Interviewer: What is the target?

Designer: A DUF1883 domain-containing protein from Alkalicoccus, possibly just one domain of it.

Interviewer: And the site?

Designer: Mostly strands and a neighbouring helix, bound in the model by an antibody Fv. All structures and outcomes here are computed, not measured.

Interviewer: The target sequence is: MIMKYRYVERYLYKGQRVEVYLDGEAKVLMMDITNFRKYREEKPCDYYGGKVKISPAHLKVPHNGFWYIVVESPVKKETIHYTVSIY

The starting design is: VH: QVQLQQSGPGLVKPSQTLSLTCGISGDSVTDDDVYENWLRQSPSRGLEWLGRTAQTGTVINDYAVSMKSRITINPDTSRNQFSLQLNSVTPEDTAVYYCARRKNSEEDEATDGLDVWGRGTLVTVSS VL: QSVLTQPPSASGTPGQRVTISCSGSSSNNDDFDVNWYQQVPGKPPKLLIYYDKKRPSGVSDRFSGSKSGTSASLAISGLQSEDEADYYCEALDFGLRGRVFGGGTKLTVL

Backbone model:
Amino acid sequence: MIMKYRYVERYLYKGQRVEVYLDGEAKVLMMDITNFRKYREEKPCDYYGGKVKISPAHLKVPHNGFWYIVVESPVKKETIHYTVSIY
Amino acid sequence: QVQLQQSGPGLVKPSQTLSLTCGISGDSVTDDDVYENWLRQSPSRGLEWLGRTAQTGTVINDYAVSMKSRITINPDTSRNQFSLQLNSVTPEDTAVYYCARRKNSEEDEATDGLDVWGRGTLVTVSS
Amino acid sequence: QSVLTQPPSASGTPGQRVTISCSGSSSNNDDFDVNWYQQVPGKPPKLLIYYDKKRPSGVSDRFSGSKSGTSASLAISGLQSEDEADYYCEALDFGLRGRVFGGGTKLTVL
């Protein structure tokens, strides 16, 4: 089964908080550019986050850099809407 | 099928504010995975990215560091448009201005590049 | 300040293969995806290549991209007169915390 994903890419600073609000079931992953390339190639990668049981997802930026906030959803389900807030 | 239609004045006096609008057809400015971008192009500086807005919840705006004291990019969801305002212009801001979109998804028709561009608007800054 | 460096010009004859390079400096381009654009005079840029080597629908397979280390290349095989245009690379830049473009390469088809 093919998962589809969407993402927000942004330069973030250590200690910033990322909140992702969802209107349905999804995984929310946060990864650096090296791991996003592995993720895109379906290779093992490191990330923060996982399946979101209660909206919003909460993530904390561990170091400065470009970060990819990825929202995965099953192909068979209606499009999940999401909102990303950075504090 | 997605098209970007630019509008705005082509002549702006120094120290005034440059204002441009980009209309979107075939897509929505509120789509979660779409970035709306502004760029400009001049013979002396080439092609420059100015900034973008991402249309999810709290509006996420990223501006080029060199521009961020003068630039604002705003969505207008009621008109399916987004705008550029550049304050305190000088003749060095004379350029062709483009709006362009980037769709950040793995879907078949999506790319990671600027895949749809407006036709461009020549803005001349002159007294 | 990071700059993507491209040769200012390139040339070839119909049927030849031409390559255009794009080199990063201090921006960790090794990990960054490179996109390529074609600009015919009087028109906006058109996306040719994304994610280093992928082609959008409708772009000829005569265009291909590759990347090795901090250097990326656009290759045009079977060169045709309509390939005469300016070509730009694009990538993320840590110093500018956003997207940057190369200076562009003017391709002449002789």
């Amino acid at each position: 089964m093919i998962m589809k994903y969407r993402y927000v890419e942004r330069y973030l600073y250590k200690g910033q908080r990322v909140e992702v609000y969802l209107d349905g079931e999804a995984k929310v992953l946060m990864m650096d550019i090296t791991n996003f390339r592995k993720y895109r190639e379906e290779k093992p990668c490191d990330y923060y986050g996982g399946k979101v049981k209660i909206s919003p997802a909460h993530l904390k930026v561990p170091h400065n850099g470009f970060w990819y906030i990825v929202v995965e959803s099953p192909v068979k389900k209606e499009t999940i809407h999401y909102t990303v807030s950075i504090y | 099928q997605v098209q970007l239609q630019q509008s705005g004045p082509g002549l702006v006096k120094p120290s005034q504010t440059l204002s441009l609008t980009c209309g979107i057809s075939g897509d929505s400015v509120t789509d979660d995975d779409v970035y709306e971008n502004w760029l400009r192009q001049s013979p002396s500086r080439g092609l420059e990215w100015l900034g973008r807005t991402a249309q999810t919840g709290t509006v996420i705006n990223d501006y080029a560091v060199s521009m961020k004291s003068r630039i604002t990019i705003n969505p207008d969801t009621s008109r399916n448009q987004f705008s550029l305002q550049l304050n305190s212009v000088t003749p060095e801001d004379t350029a062709v201005y483009y709006c362009a979109r980037r769709k950040n998804s793995e879907e078949d028709e999506a790319t990671d590049g600027l895949d749809v561009w407006g036709r461009g608007t020549l803005v001349t800054v002159s007294s | 300040q990071s700059v993507l460096t491209q040769p200012p010009s390139a040339s070839g004859t119909p049927g030849q293969r031409v390559t255009i390079s794009c080199s990063g400096s201090s921006s960790n381009n090794d990990d960054f995806d490179v996109n390529w654009y074609q600009q015919v005079p009087g028109k906006p840029p058109k996306l040719l290549i994304y994610y280093d080597k992928k082609r959008p629908s409708g772009v000829s397979d005569r265009f291909s991209g590759s990347k090795s280390g901090t250097s990326a290349s656009l290759a045009i095989s079977g060169l045709q007169s309509e390939d005469e245009a300016d070509y730009y690379c694009e990538a993320l830049d840590f110093g500018l915390r956003g997207r940057v473009f190369g200076g562009g390469t003017k391709l002449t088809v002789l």

Numbering runs sequentially along each chain. HC and LC mark the antibody's heavy and light chains; other residues are the target's.

LC Asp33, in CDR-L1, forms salt bridges with target Arg37 and Arg40. How would you characterise the effect of LC Asp33→Glu?

Designer: Unfavourable: predicted binding suffers. Glutamate keeps the Arg40 bridge but only rests against Arg37, which pairs with LC Asp31 instead. The longer acid may fit less neatly in this design.

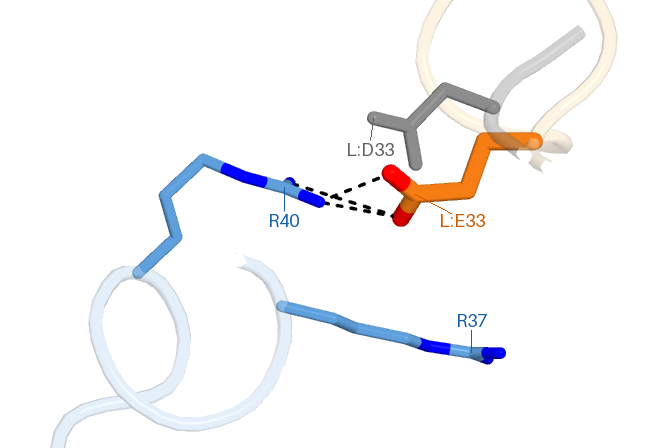
LC Asp33→Glu beside target Arg37 and Arg40, with the old side chain gray, the new one orange and target residues blue. Only one of the repeated predictions is pictured each time, with dashes for its possible hydrogen bonds; only those that persist from model to model count as bonds in the text.

Interviewer: HC Asp33, in CDR-H1, lies against target Arg6, while HC Thr56, in CDR-H2, grazes Thr83 and Val84. Does HC Asp33→Asn + Thr56→Arg do anything to binding?

Designer: Yes, it is predicted to strengthen it, and this becomes the best design so far. The asparagine stays against Arg6. The arginine lies along Val8, Tyr82 and Val84, hydrogen-bonds to Tyr82 and pairs backbones with Val84. HC Thr58 and HC Asn61 also gain hydrogen bonds. Better seating of CDR-H2 may explain it, though neither mutation is isolated.

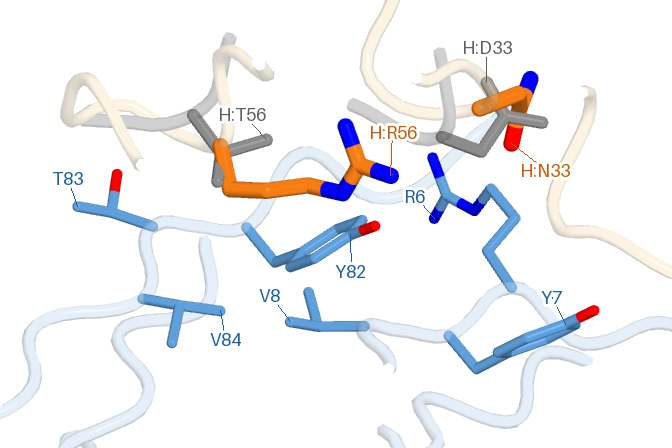
HC Asp33→Asn + Thr56→Arg with target Arg6, Val8, Tyr82 and Val84.

Interviewer: Take that arginine, along with LC Phe32, which contacts target Ile33 and Phe66. Is HC Arg56→Gly + LC Phe32→Tyr tighter or looser than the best design so far?

Designer: Far looser, by prediction. Glycine makes no lasting contact, tyrosine only brushes Ile33 and Arg37, and HC Asp32 lets go of Tyr82. Both chains lose nonpolar contact, so either mutation could be responsible.

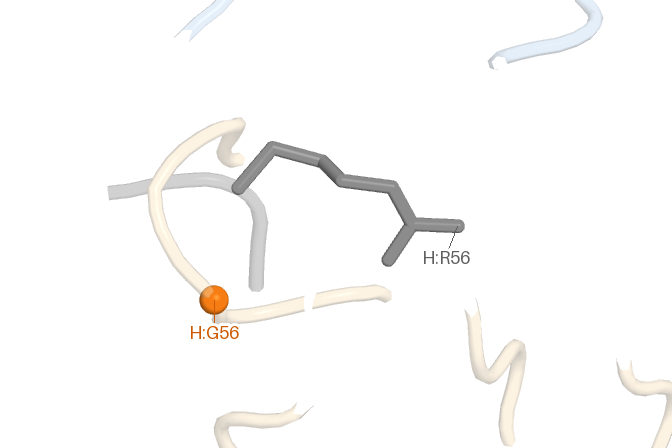
HC Arg56→Gly, with the old binder laid onto the new pose and no target residue near enough to draw.

Interviewer: Is HC Arg56→Asn + LC Asp33→Ser, replacing the contacts around target Tyr82 and the bridges to Arg37 and Arg40, a stronger binder?

Designer: No, it is computed to be about equivalent, and is not kept. Asparagine hardly reaches Tyr82, and serine hydrogen-bonds to Arg37. New hydrogen bonds from HC Glu106 to Tyr5 and LC Tyr51 to Glu41 may compensate. Neither original side chain seems indispensable.

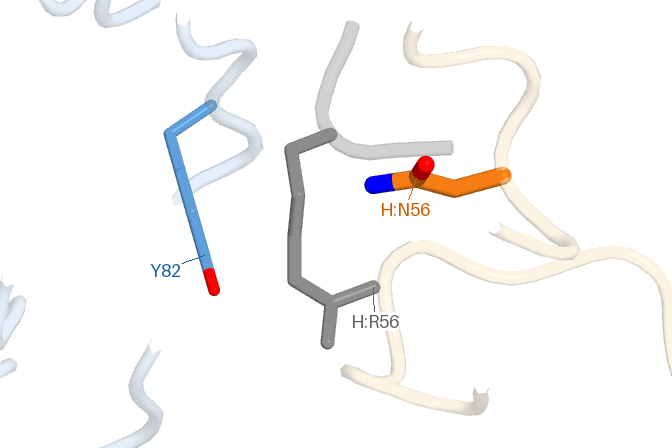
HC Arg56→Asn near target Tyr82, with the old binder laid onto the new pose.

Interviewer: HC Asn61, in CDR-H2, hydrogen-bonds through its backbone to target Arg10. Will HC Asn61→Phe engage the target more strongly?

Designer: No, much less strongly in the model. The phenylalanine scarcely meets Arg10, and HC Asp32 and HC Arg56 lose their hydrogen bonds to Tyr82. The bulky ring may shift how the heavy chain sits.

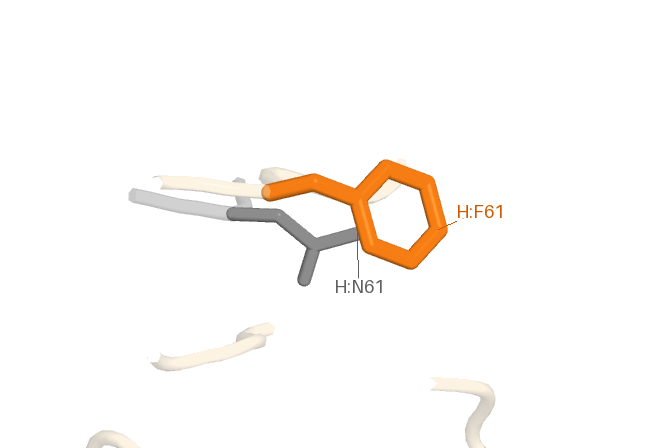
HC Asn61→Phe, with no target residue near enough to draw.

Interviewer: HC Glu106, in CDR-H3, touches target Tyr5 and pairs with its backbone; LC Asp93, in CDR-L3, skims Phe66. What is the effect of HC Glu106→Phe + LC Asp93→Gln?

Designer: Unfavourable: modelled binding suffers. Phenylalanine keeps the Tyr5 contacts and adds Ile2, while glutamine remains marginal. LC Asp31 loses its hold on Thr34, which may outweigh the added packing.

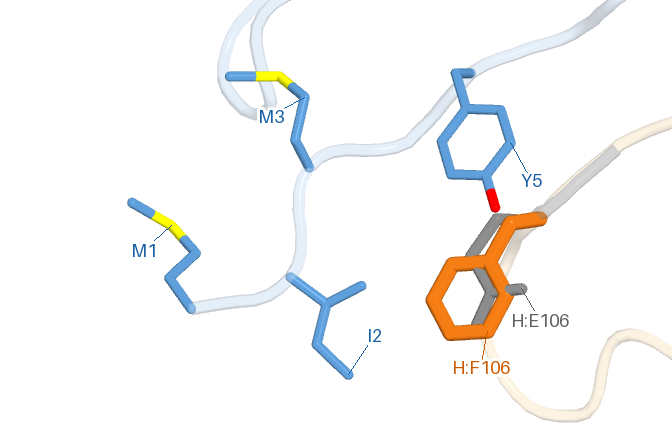
HC Glu106→Phe with target Met1, Ile2, Met3 and Tyr5.

Interviewer: LC Leu92, in CDR-L3, sits against target Glu9 and Phe66. Does LC Leu92→Phe change binding at all?

Designer: Yes, it is predicted to weaken it greatly. The mutant has no reliable docked arrangement, so contacts cannot explain it. A rigid ring may simply suit that space less well than leucine.

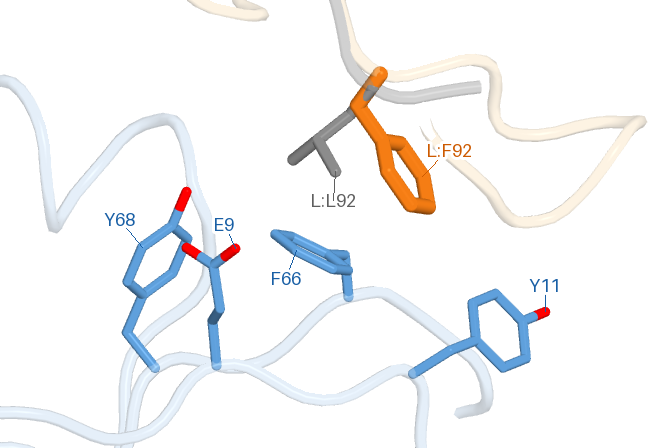
LC Leu92→Phe with target Glu9, Tyr11, Phe66 and Tyr68.

Interviewer: LC Asp31 contacts target Ile33 and hydrogen-bonds to Thr34 and Arg37. LC Arg97 lies on Tyr11 and hydrogen-bonds to Tyr13. Is LC Asp31→Trp + Arg97→Tyr tighter or looser?

Designer: Much looser, as computed. Tryptophan finds no stable contact, and tyrosine keeps Tyr11 but loses Tyr13. Together the rings seem to give up polar bonds for little in return.

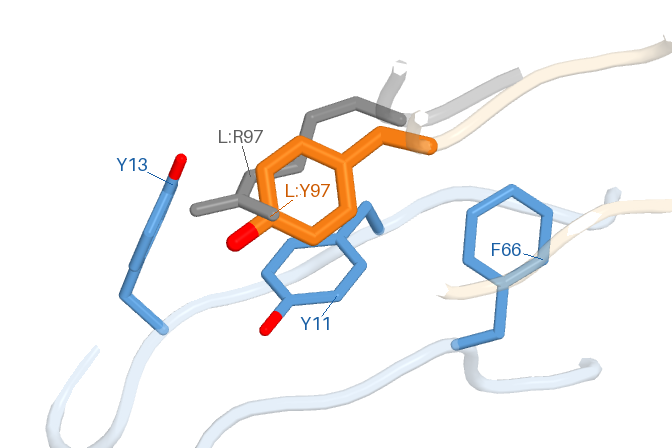
LC Arg97→Tyr with target Tyr11, Tyr13 and Phe66.

Interviewer: HC Glu107, in CDR-H3, only just reaches target Lys4. Is the HC Glu107→Asp mutant stronger?

Designer: No, its predicted affinity is about the same, so we keep glutamate. Aspartate touches Met3 instead, apparently trading one peripheral contact for another.

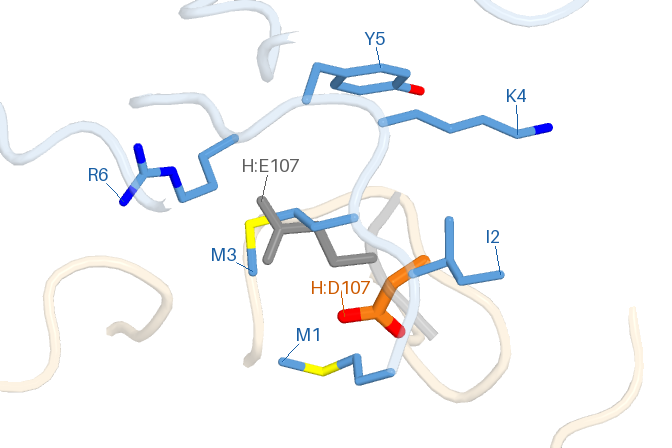
HC Glu107→Asp beside target Met1 through Arg6.

Interviewer: HC Asn104, in CDR-H3, rests on target Tyr7 and pairs with its backbone. LC Arg99 forms a salt bridge with Glu9. Will HC Asn104→Phe + LC Arg99→Thr engage more strongly?

Designer: No, far less strongly by prediction, and its placement is too uncertain to read contacts from. Threonine cannot supply a positive charge to Glu9, a plausible cost, but the two mutations are not separated.

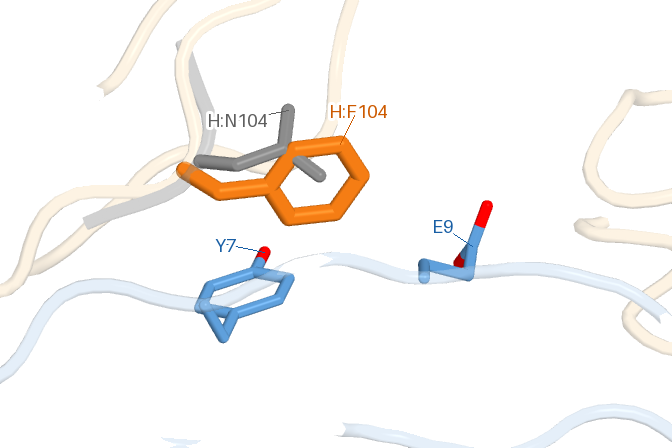
HC Asn104→Phe with target Tyr7 and Glu9, the mutant laid onto the earlier design's pose.

Interviewer: HC Gly57, in CDR-H2, brushes target Tyr82 and Thr83. How does HC Gly57→Pro + LC Leu92→Tyr, which also replaces the leucine against Glu9 and Phe66, affect binding?

Designer: Very unfavourably, in the model. Proline contacts Val8, Tyr82 and Val84, but HC Asp32 loses Tyr82 and HC Tyr35 loses its bond to Glu9's backbone. The new tyrosine keeps only Phe66. That fits a ring being unwelcome at LC 92, though proline may also distort its loop.

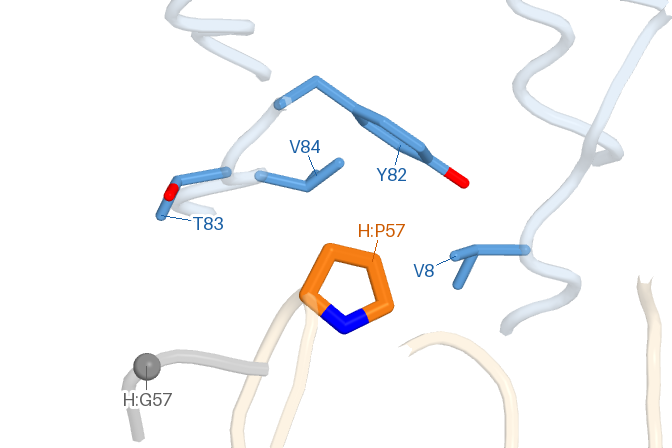
HC Gly57→Pro with target Val8, Tyr82, Thr83 and Val84, the old binder laid onto the new pose.

Interviewer: Back to HC Glu106, paired with target Tyr5. Does HC Glu106→Asn do anything?

Designer: Yes, it strengthens predicted binding, and this mutant becomes the best design so far. Asparagine retains the Tyr5 contacts, adds packing against Lys4, and hydrogen-bonds to the backbones of Met3 and Tyr5. A short amide can both donate and accept hydrogen bonds, which probably suits this exposed backbone.

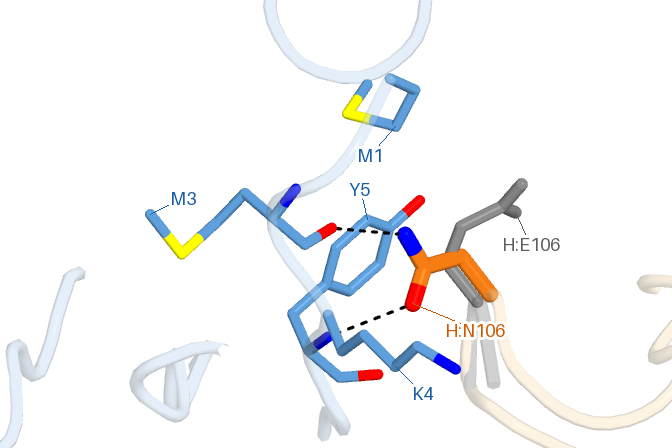
HC Glu106→Asn with target Met1, Met3, Lys4 and Tyr5.

Interviewer: In this design, LC Asp33 still bridges target Arg37 and Arg40. Is LC Asp33→Glu tighter or looser here?

Designer: Neither; computed affinity roughly matches, and aspartate stays. This time glutamate keeps its bridges to Arg37 and Arg40, so its earlier cost seems to depend on the surrounding design.

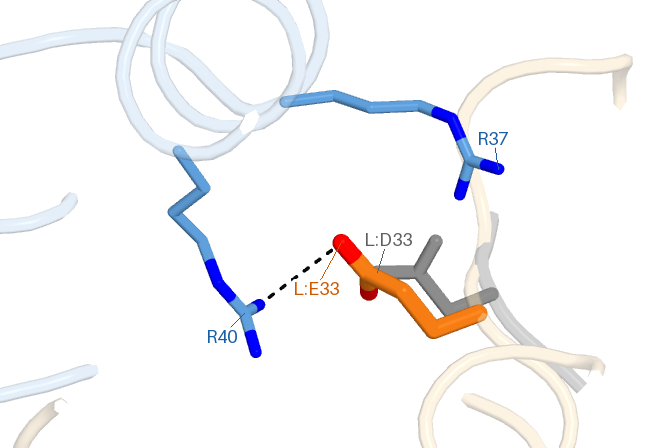
LC Asp33→Glu with target Arg37 and Arg40.

Interviewer: HC Arg56 now hydrogen-bonds to target Tyr7's backbone as well as Tyr82, and HC Asn104 has an added hydrogen bond to Tyr7. Is HC Arg56→Phe + Asn104→Phe stronger?

Designer: No, it is predicted to be weaker. Both rings keep the packing and backbone pairing, and HC Phe104 also touches Glu9. Neither can make the side-chain hydrogen bonds, however, which may be the cost.

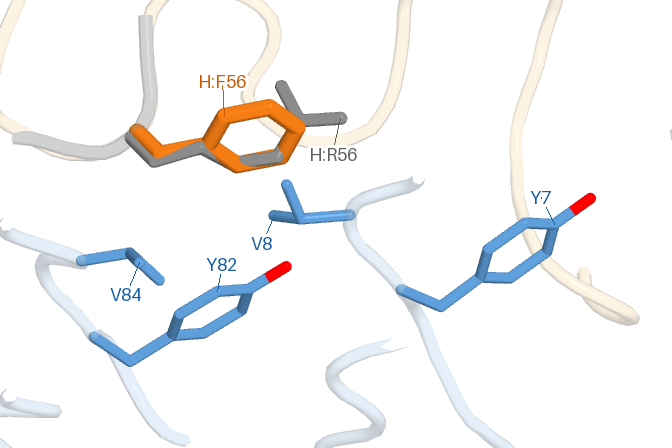
HC Arg56→Phe with target Tyr7, Val8, Tyr82 and Val84.

Interviewer: HC Asn104 holds target Tyr7, and HC Asn106 holds Met3 through Tyr5. Will HC Asn104→Glu + Asn106→Glu engage more strongly?

Designer: No, less strongly as modelled. HC Glu106 gains a salt bridge with Arg6, and HC Glu104 still touches Tyr7, but both lose their backbone pairing. The new charge pair apparently cannot replace it.

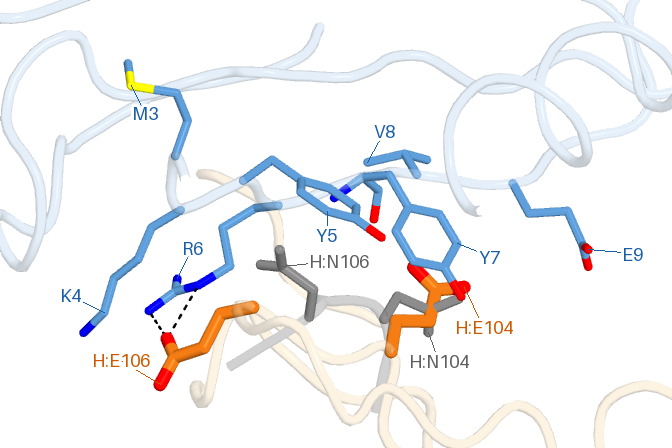
HC Asn104→Glu + Asn106→Glu along target Met3 through Glu9.

Interviewer: HC Glu107 now rests against target Lys4. What is the effect of HC Glu107→Gln?

Designer: Neutral: predicted binding is essentially unaltered, and glutamate stays. Glutamine makes the same contact, suggesting that charge matters little there.

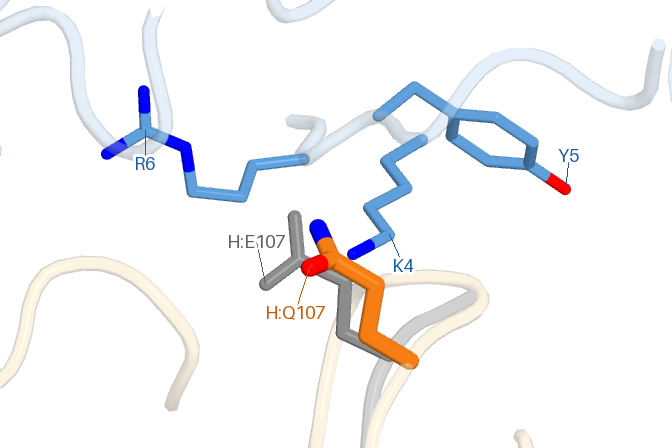
HC Glu107→Gln with target Lys4, Tyr5 and Arg6.

Interviewer: Which design is best overall?

Designer: The one carrying HC Asp33→Asn + Thr56→Arg + Glu106→Asn. It is predicted to bind far better than the start, with a confidently modelled interface.

Its sequence is: VH: QVQLQQSGPGLVKPSQTLSLTCGISGDSVTDDNVYENWLRQSPSRGLEWLGRTAQRGTVINDYAVSMKSRITINPDTSRNQFSLQLNSVTPEDTAVYYCARRKNSNEDEATDGLDVWGRGTLVTVSS VL: QSVLTQPPSASGTPGQRVTISCSGSSSNNDDFDVNWYQQVPGKPPKLLIYYDKKRPSGVSDRFSGSKSGTSASLAISGLQSEDEADYYCEALDFGLRGRVFGGGTKLTVL

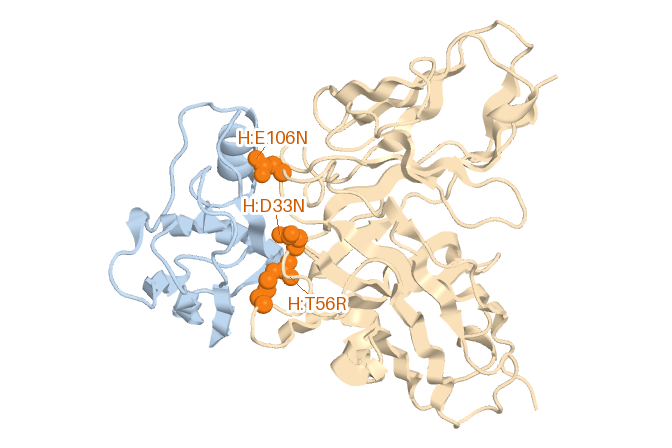
The whole final complex, with the target pale blue, the binder pale orange and side chains that differ from the start as orange spheres.

Interviewer: What does this target want from a binder?

Designer: The predictions favour backbone pairing with target Tyr5 and Tyr7, supported by short amides at HC 104 and 106. At HC 56 they favour arginine, whose long chain covers Val8 and Val84 while it hydrogen-bonds to Tyr82. It arrived alongside HC Asn33, though, and one double mutant does about as well without it.

Complementary charges surround these contacts: HC Arg52 and LC Arg99 meet target Glu9, HC Asp32 meets Arg6, HC Asp62 meets Arg10, and LC Asp33 and LC Asp52 face the helix arginines. Most were never changed alone. The preferred design also keeps LC Phe32 on Ile33, LC Leu92 on Phe66 and LC Arg97 on Tyr11 and Tyr13, while HC 107 tolerates either acid or glutamine.

The predictions argue against phenylalanine at HC 61 or LC 92 and, less directly, against trading hydrogen bonds for aromatic bulk or an extra salt bridge.